# Designing a nanobody against a Hyphomicrobium aryl-sulfate sulfotransferase

A single tryptophan lies among the charged and hydrophobic side chains of this largely helical site. The target is an aryl-sulfate sulfotransferase from an unclassified Hyphomicrobium, possibly just one domain of it, and the binder is a nanobody. All structures and binding effects here are computed rather than measured, so they may be mistaken.

Target sequence: MSRPVKRSFSLRGHQTSISLEQPFWDALKDAAEKEGKTPAAIVAEIDEARGDSGLSGAVRMWILDYFRRRRALEDYNGGNRD

Starting nanobody: QVQLVESGGGLVQAGGSLRLACIASGRIFSDLDMAWFRQAPGKEREFVAAISHTGRSTYYGESVKGRFTISRDNAKNTVYLQMNRLKPEDTAVYFCAAGVILRSSLYDPKKYAFWGQGTQVTVSS

Structure prediction before any mutation:
């Protein structure tokens, strides 16, 4: 059972905090590594598109959407076997 | 394998319009972000426009903003590029591209998993 963990980021010179359960932090890290970015860079990108309101929720939804689509692409392409 | 096939290219006078289409094979089209790139002779491939997989977000290169419009019809597995007020500088081969793409990676051709063969657009002065 994971409780939200709060972490702070410096996003474009402003401190912003989000709270995510540990599995979401792990998933964000994995997405960042796959994309060659830092987790903060991905959060900044999400924040820029959405503003400050509801950022933790926006990050969770982004994670869900990202991995669902990556899984679908990888399953369809069979890891370049097509 | 997703295949992307562009159409709608051709010769047009400056000030004219063209509409490009890119038809995707494969049922994963609605999961893919789509983009157009272009390449003029002797130049690097340049980002033109992108549209998110839902169609809700669109992005444009600075040189085409206000003149070009990207759209998609997921029922037809098709993405479109409406090109208005064409200039000789728009002369290039236009490529359709697809993938799961971060906003910060839209302009990087290396991030796109699938590419079409290209369609020639020539704008005469």
């Amino acid at each position: 059972m994971s409780r939200p963990v709060k972490r702070s980021f410096s996003l474009r010179g402003h401190q912003t905090s989000i709270s995510l359960e540990q599995p979401f932090w792990d998933a964000l890290k994995d997405a960042a590594e796959k994309e060659g970015k830092t987790p903060a860079a991905i959060v900044a990108e999400i924040d820029e598109a959405r503003g400050d309101s509801g950022l933790s929720g926006a990050v969770r939804m982004w994670i869900l959407d990202y991995f669902r689509r990556r899984r679908a692409l990888e399953d369809y392409n069979g890891g370049n076997r097509d | 394998q997703v295949q992307l096939v562009e159409s709608g290219g051709g010769l047009v006078q400056a000030g004219g319009s063209l509409r490009l289409a890119c038809i995707a094979s494969g049922r994963i089209f609605s999961d893919l972000d789509m983009a157009w790139f272009r390449q003029a002779p002797g130049k690097e491939r340049e980002f033109v426009a992108a549209i998110s997989h839902t169609g809700r977000s669109t992005y444009y290169g600075e040189s085409v903003k206000g003149r070009f419009t990207i759209s998609r019809d997921n029922a037809k597995n098709t993405v479109y590029l409406q090109m208005n007020r064409l200039k000789p500088e728009d002369t290039a081969v236009y490529f359709c591209a697809a993938g799961v793409i971060l906003r910060s990676s839209l302009y990087d051709p290396k991030k796109y998993a699938f590419w079409g063969q290209g369609t020639q657009v020539t704008v005469s002065s």

Numbering is sequential along each chain, with no antibody scheme applied. The binder's CDR3 loop meets the target's Trp62 and a nearby polar patch of Glu35, Lys37 and Glu45. CDR1 and CDR2 lie along the target helix that carries Arg69, Leu73 and Tyr76. Every mutation is made in the binder, on the best design so far.

## Leu102 to Tyr

Does Leu102 to Tyr, in CDR3, compromise recognition of the target?

Result: Yes, predicted recognition suffers. Leucine rests against the target's Glu35, Lys37, Ile42 and Trp62. Tyrosine keeps these partners and hydrogen-bonds to Glu45, but the binder's Val100 leaves target Tyr66 and its Arg103 loses a backbone bond to Glu45. The larger ring probably displaces the loop.

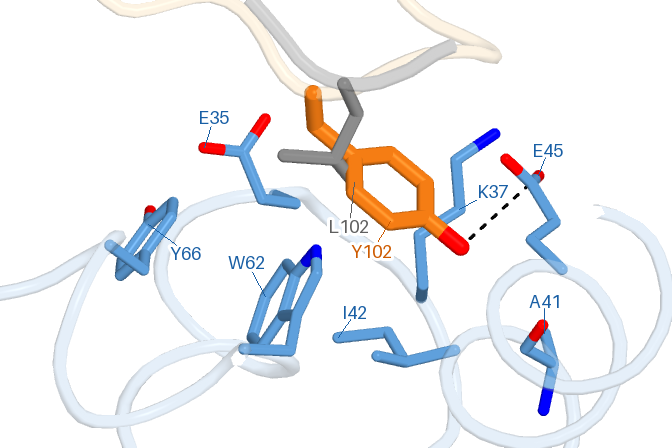
Leu102 to Tyr near Glu35, Ile42, Glu45 and Trp62, with the old side chain gray, the new one orange and target residues blue. Throughout, dashed lines are the polar contacts of just the one model drawn; the description keeps to bonds found in a majority of the models.

## Asp31 to Leu

Following Asp31 to Leu in CDR1, how does binding compare with the best design so far?

Result: Predicted binding is comparable. The salt bridge to target Arg68 disappears, while the backbone hydrogen bond and packing with Arg69 remain. That bridge appears dispensable, and Asp31 stays.

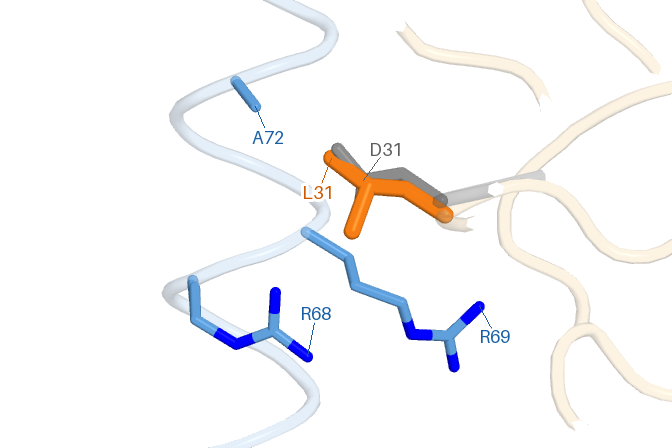
Asp31 to Leu beside target Arg68, Arg69 and Ala72.

## Ile28 to Pro

Does Ile28 to Pro, in CDR1, make the nanobody bind better?

Result: No, predicted binding stays about the same. Isoleucine covers target Leu73 and Tyr76, whereas proline only grazes Tyr76. The binder's Arg27 settles against that ring, perhaps making up the difference.

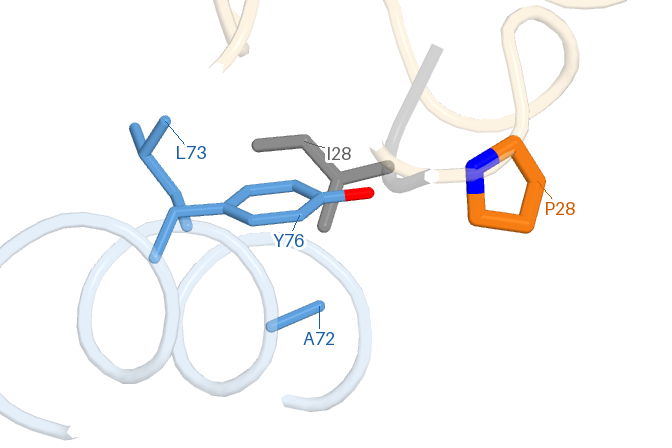
Ile28 to Pro beside target Ala72, Leu73 and Tyr76.

## Leu102 to Arg

Does Leu102 to Arg compromise recognition?

Result: Yes, predicted recognition is severely compromised. The mutant has no reliably modelled binding arrangement, so its contacts cannot be read. Plausibly, a long, charged side chain is ill suited to the hydrophobic surface of target Ile42 and Trp62, despite the glutamates nearby.

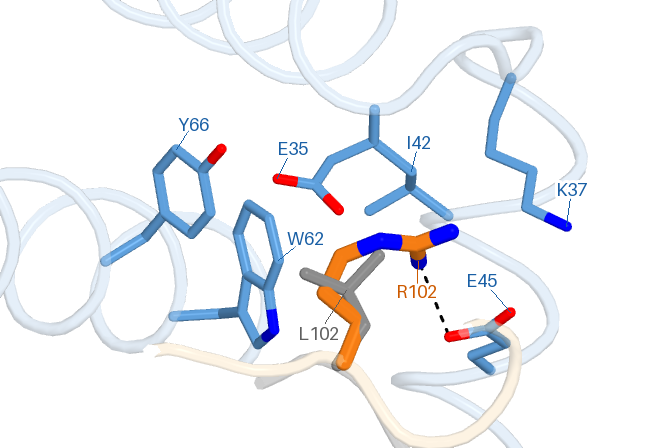
Leu102 to Arg with target Glu35, Lys37, Ile42, Glu45 and Trp62.

## Ser104 to Val

After Ser104 to Val in CDR3, how does the mutant compare with the best design so far?

Result: It is predicted to bind worse. Serine's hydroxyl hydrogen-bonds to target Lys37 and Glu45. Valine keeps the backbone bond to Glu45, but its side chain can only lean on these charged residues, and binder Leu102 loses touch with Lys37. The spot seems to need a polar group.

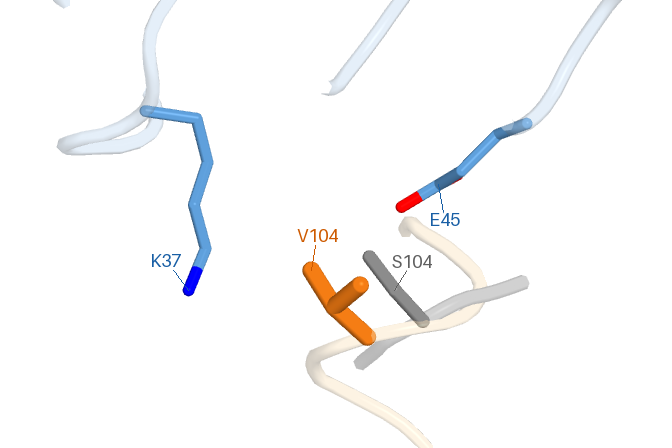
Ser104 to Val beside target Lys37 and Glu45.

## Leu102 to Ala

Does Leu102 to Ala improve binding?

Result: No, predicted binding goes down. Alanine reaches only target Glu35, giving up Lys37, Ile42 and Trp62. The binder's Ser105 gains a hydrogen bond to Glu35, while Ser104 trades its bond to Lys37 for simple contact. The lost hydrophobic packing is the likely cost.

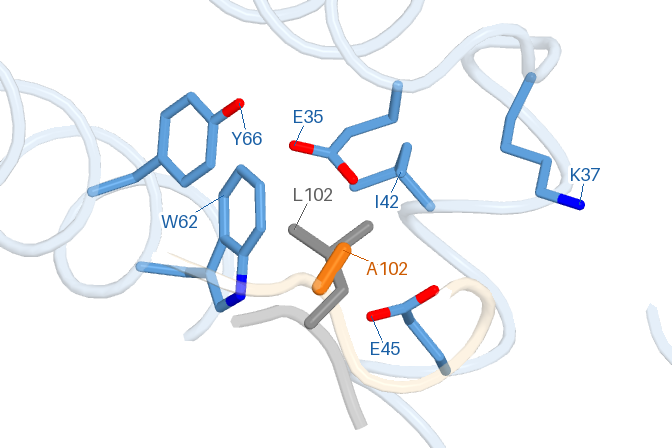
Leu102 to Ala with target Glu35, Lys37, Ile42 and Trp62.

## Phe114 to Tyr

Does Phe114 to Tyr, in CDR3, compromise recognition?

Result: No, predicted recognition is essentially unaffected. Both rings rest on target Leu73, and tyrosine replaces packing against Asn77 with a hydrogen bond to it. That bond may be worth little more than the bonds to water it replaces. The starting design remains the best so far.

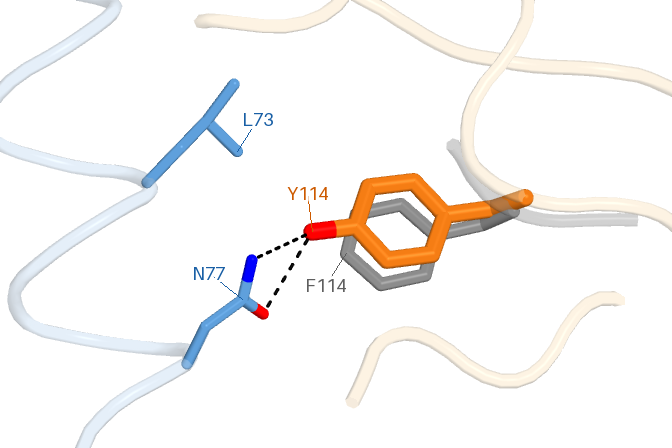
Phe114 to Tyr beside target Leu73 and Asn77.

## Ile101 to Thr

Following Ile101 to Thr in CDR3, how does binding compare with the best design so far?

Result: The mutant is predicted to bind better. Isoleucine has no lasting contact with the target, whereas the similarly branched threonine hydrogen-bonds to Glu35. The binder's Lys111 also gains a salt bridge to Glu35, which together with the new bond seems to outweigh the loss of Ser104's bond to target Lys37. Thr101 is carried forward.

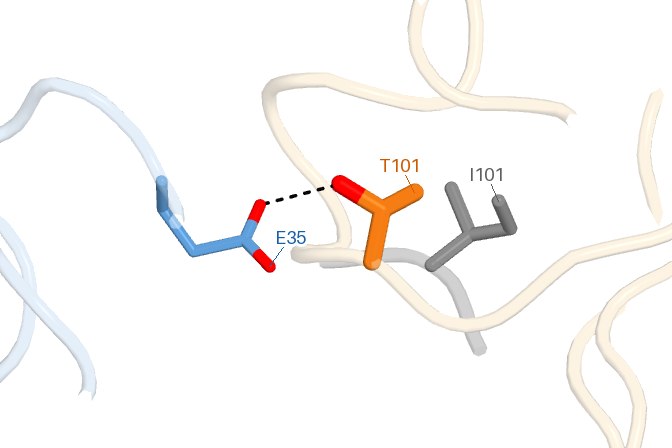
Ile101 to Thr beside target Glu35.

## Ile28 to Val

Does Ile28 to Val strengthen binding?

Result: No, predicted binding is about level. Valine keeps target Tyr76 and touches Ala72 in place of Leu73. The binder's Val100 picks up Leu73, and Ser25 makes a backbone hydrogen bond to Tyr76. The contacts appear to be redistributed without net gain, and Ile28 stays.

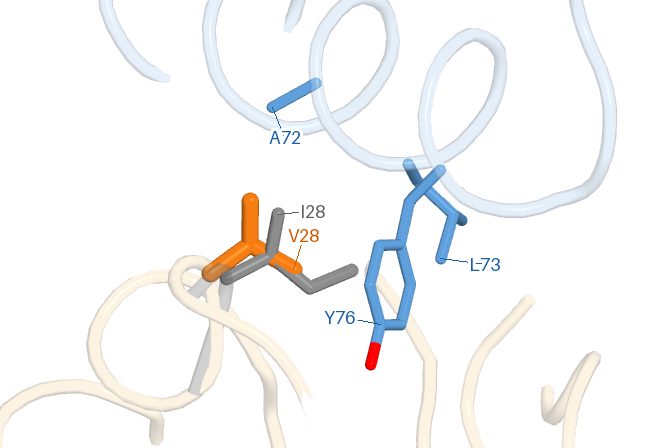
Ile28 to Val beside target Ala72, Leu73 and Tyr76.

## Leu102 to Tyr, alongside Thr101

With Thr101 in place, does Leu102 to Tyr compromise recognition?

Result: Yes, the predicted loss is large. Tyrosine keeps leucine's partners, which now include target Glu45, and hydrogen-bonds to Glu45 and the Ile42 backbone. However, binder Thr101 loses its bond to Glu35, His53 loses its bond to Arg69, and Val100 again leaves Tyr66. Fitting the ring in seems to strain the wider interface.

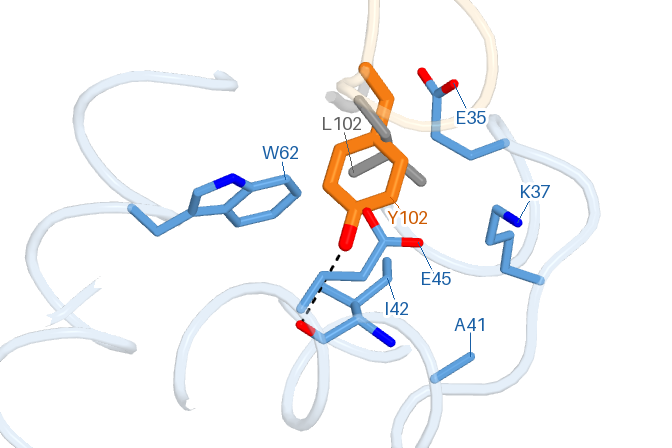
Leu102 to Tyr with target Glu35, Ile42, Glu45 and Trp62.

## Leu102 to Pro

After Leu102 to Pro, how does the mutant compare with the best design so far?

Result: It is predicted to bind far worse. Proline touches target Glu35, Trp62 and Tyr66 but abandons Lys37, Ile42 and Glu45. Binder Thr101 loses its hydrogen bond to Glu35 and Lys111 its salt bridge, although Ser105 gains a bond there and Ser104 meets Lys37. Proline's short reach and rigid backbone probably both hurt.

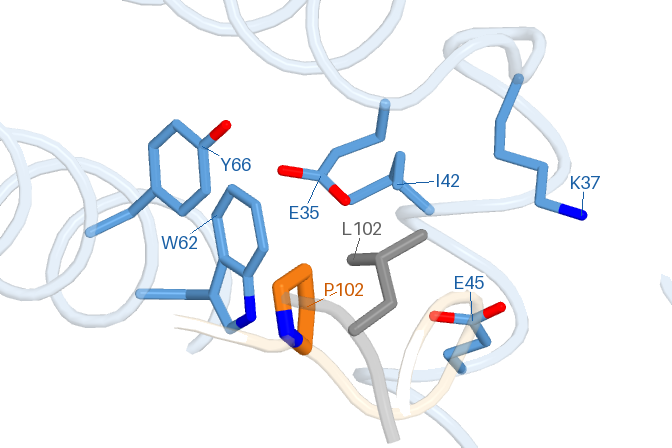
Leu102 to Pro with target Glu35, Ile42, Trp62 and Tyr66.

## Phe114 to Leu

Does Phe114 to Leu make the nanobody bind better?

Result: Yes, predicted binding goes up. Leucine keeps the packing against target Leu73 and drops the contact with Asn77. With nothing new gained, the contacts do not explain the improvement, though a smaller aliphatic group may fit more comfortably. Leu114 joins Thr101 in the best design so far.

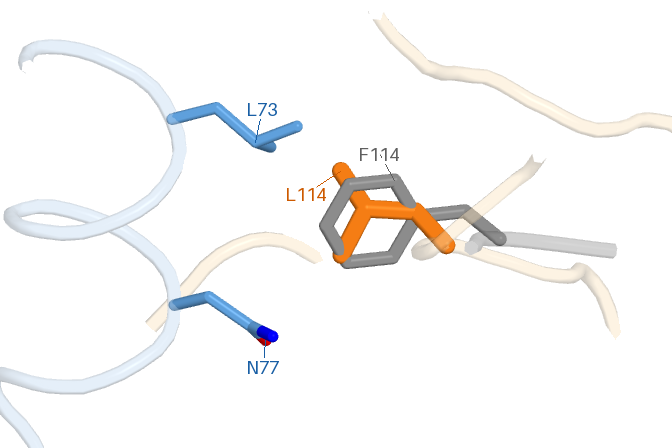
Phe114 to Leu beside target Leu73 and Asn77.

## Asp33 to Ile

Does Asp33 to Ile, in CDR1, compromise recognition?

Result: Yes, predicted recognition is weaker. Aspartate forms a salt bridge with target Arg69, and isoleucine finds no stable partner. Binder His53 also loses its bond to Arg69, and Lys111 its bridge to Glu35. Unlike the pairing with Arg68, this one appears to matter, perhaps by holding Arg69 in position.

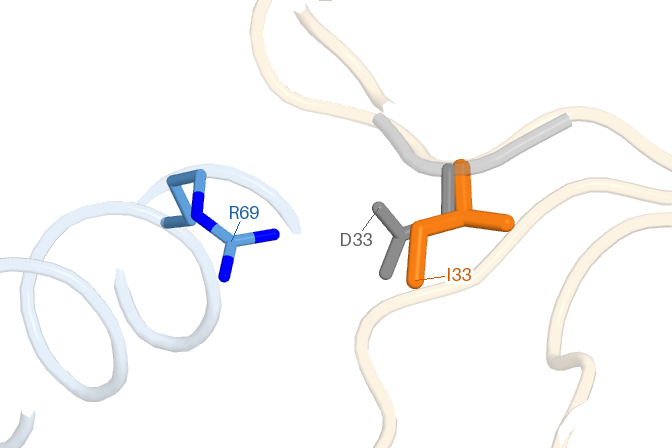
Asp33 to Ile beside target Arg69.

## Thr101 to His

Following Thr101 to His, how does binding compare with the best design so far?

Result: Predicted binding is much worse. Histidine only brushes target Glu35, so threonine's hydrogen bond goes, along with the salt bridge from binder Lys111. Ser104 regains its bond to target Lys37, but that does not compensate. Polarity alone seems insufficient without the right size and geometry.

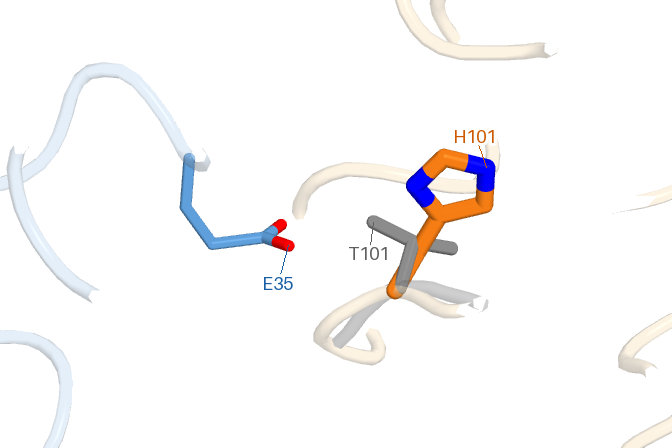
Thr101 to His beside target Glu35.

## Leu102 to Ile

Does Leu102 to Ile improve binding?

Result: No, predicted binding holds about steady. Isoleucine loses target Ile42 but keeps Glu35, Lys37, Glu45 and Trp62. Matching leucine's size and hydrophobicity appears to be enough, even with different branching. Leu102 is retained.

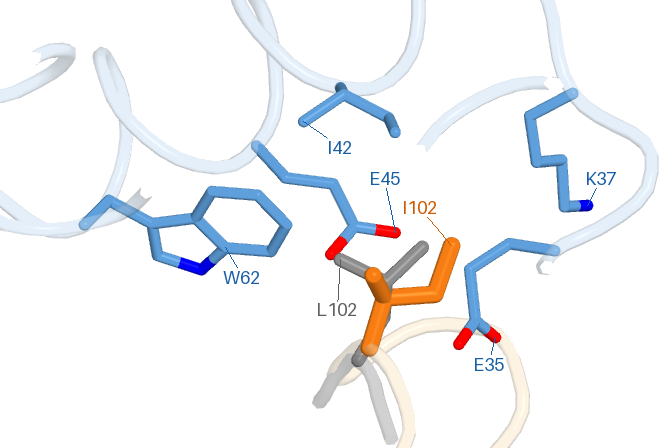
Leu102 to Ile with target Glu35, Lys37, Ile42, Glu45 and Trp62.

## Ile28 to Met

Does Ile28 to Met compromise recognition?

Result: No, predicted recognition is little changed. Isoleucine now touches target Ala72, Leu73 and Tyr76, and methionine keeps all but Leu73. Together with proline and valine, this suggests a position that tolerates varied nonpolar shapes. Ile28 remains.

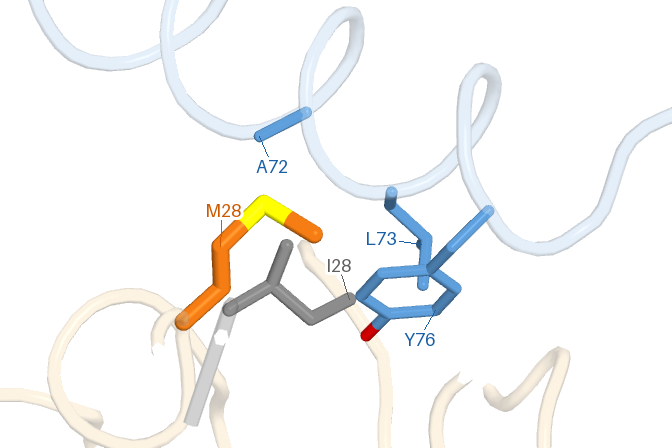
Ile28 to Met beside target Ala72, Leu73 and Tyr76.

## His53 to Phe

After His53 to Phe in CDR2, how does the mutant compare with the best design so far?

Result: It is predicted to bind comparably. Phenylalanine cannot make histidine's hydrogen bond to target Arg69, but it still lies against that side chain. Aromatic rings pair well with arginine, so the ring may matter more than the bond. His53 stays.

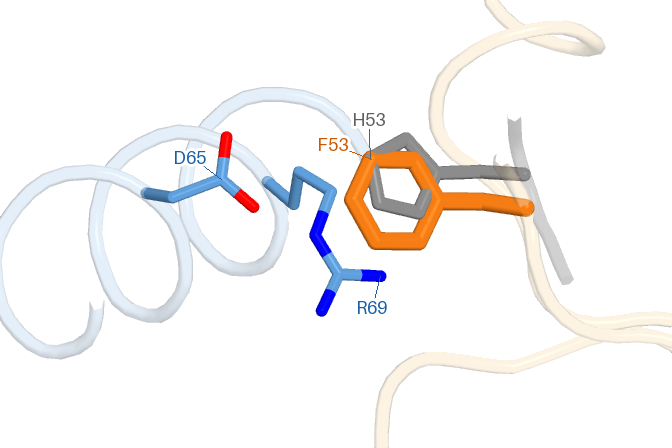
His53 to Phe beside target Asp65 and Arg69.

## Ser105 to Asn

Does Ser105 to Asn, in CDR3, make the nanobody bind better?

Result: Yes, predicted binding rises. Serine hardly reaches target Glu35 and Lys37, while the longer asparagine hydrogen-bonds to both the side chain and the backbone of Glu35. Binder Leu102 adds a backbone bond to Glu35, and Lys111 exchanges its own bond and salt bridge there for packing. The new network seems more favorable, and Asn105 is kept.

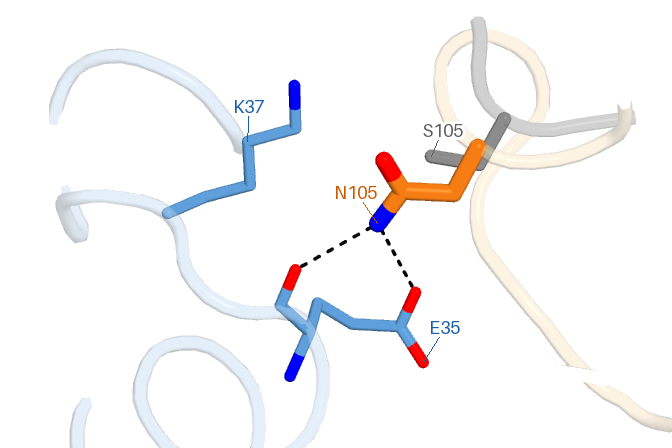
Ser105 to Asn beside target Glu35 and Lys37.

## The resulting design

The best design overall carries Ile101 to Thr, Ser105 to Asn and Phe114 to Leu, all in CDR3. It is predicted to bind far better than the starting nanobody, and its interface is modelled with confidence.

Final nanobody: QVQLVESGGGLVQAGGSLRLACIASGRIFSDLDMAWFRQAPGKEREFVAAISHTGRSTYYGESVKGRFTISRDNAKNTVYLQMNRLKPEDTAVYFCAAGVTLRSNLYDPKKYALWGQGTQVTVSS

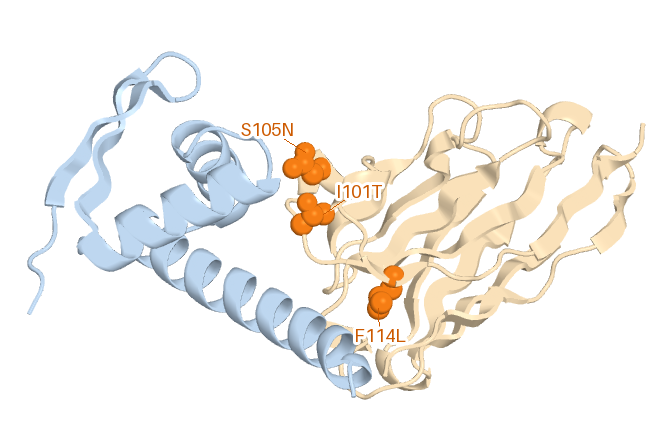
The whole final complex, with the target pale blue, the binder pale orange and the side chains that differ from the start as orange spheres.

## What does this target want from a binder?

The predictions favor a medium-sized aliphatic side chain, leucine or isoleucine, at binder position 102 against target Trp62 and its neighbors. Around it they favor compact hydrogen-bonding residues: Thr101 and Asn105 for target Glu35, and Ser104 for target Glu45.

Along the helix carrying Arg69, they favor binder Asp33 as that arginine's charge partner, with a histidine or phenylalanine ring at position 53. Binder Val100 also packs here, though it is untested by mutation. Against target Leu73, leucine at position 114 is preferred to an aromatic ring. Binder positions 28 and 31 accept the substitutions tried, with no predicted gain.

The predictions argue against tyrosine, arginine, alanine or proline at position 102, histidine or a return to isoleucine at 101, and hydrophobic replacements for Asp33 or Ser104. They also suggest judging a new hydrogen bond by what happens around it, since tyrosine at 102 adds bonds of its own while contacts elsewhere are lost.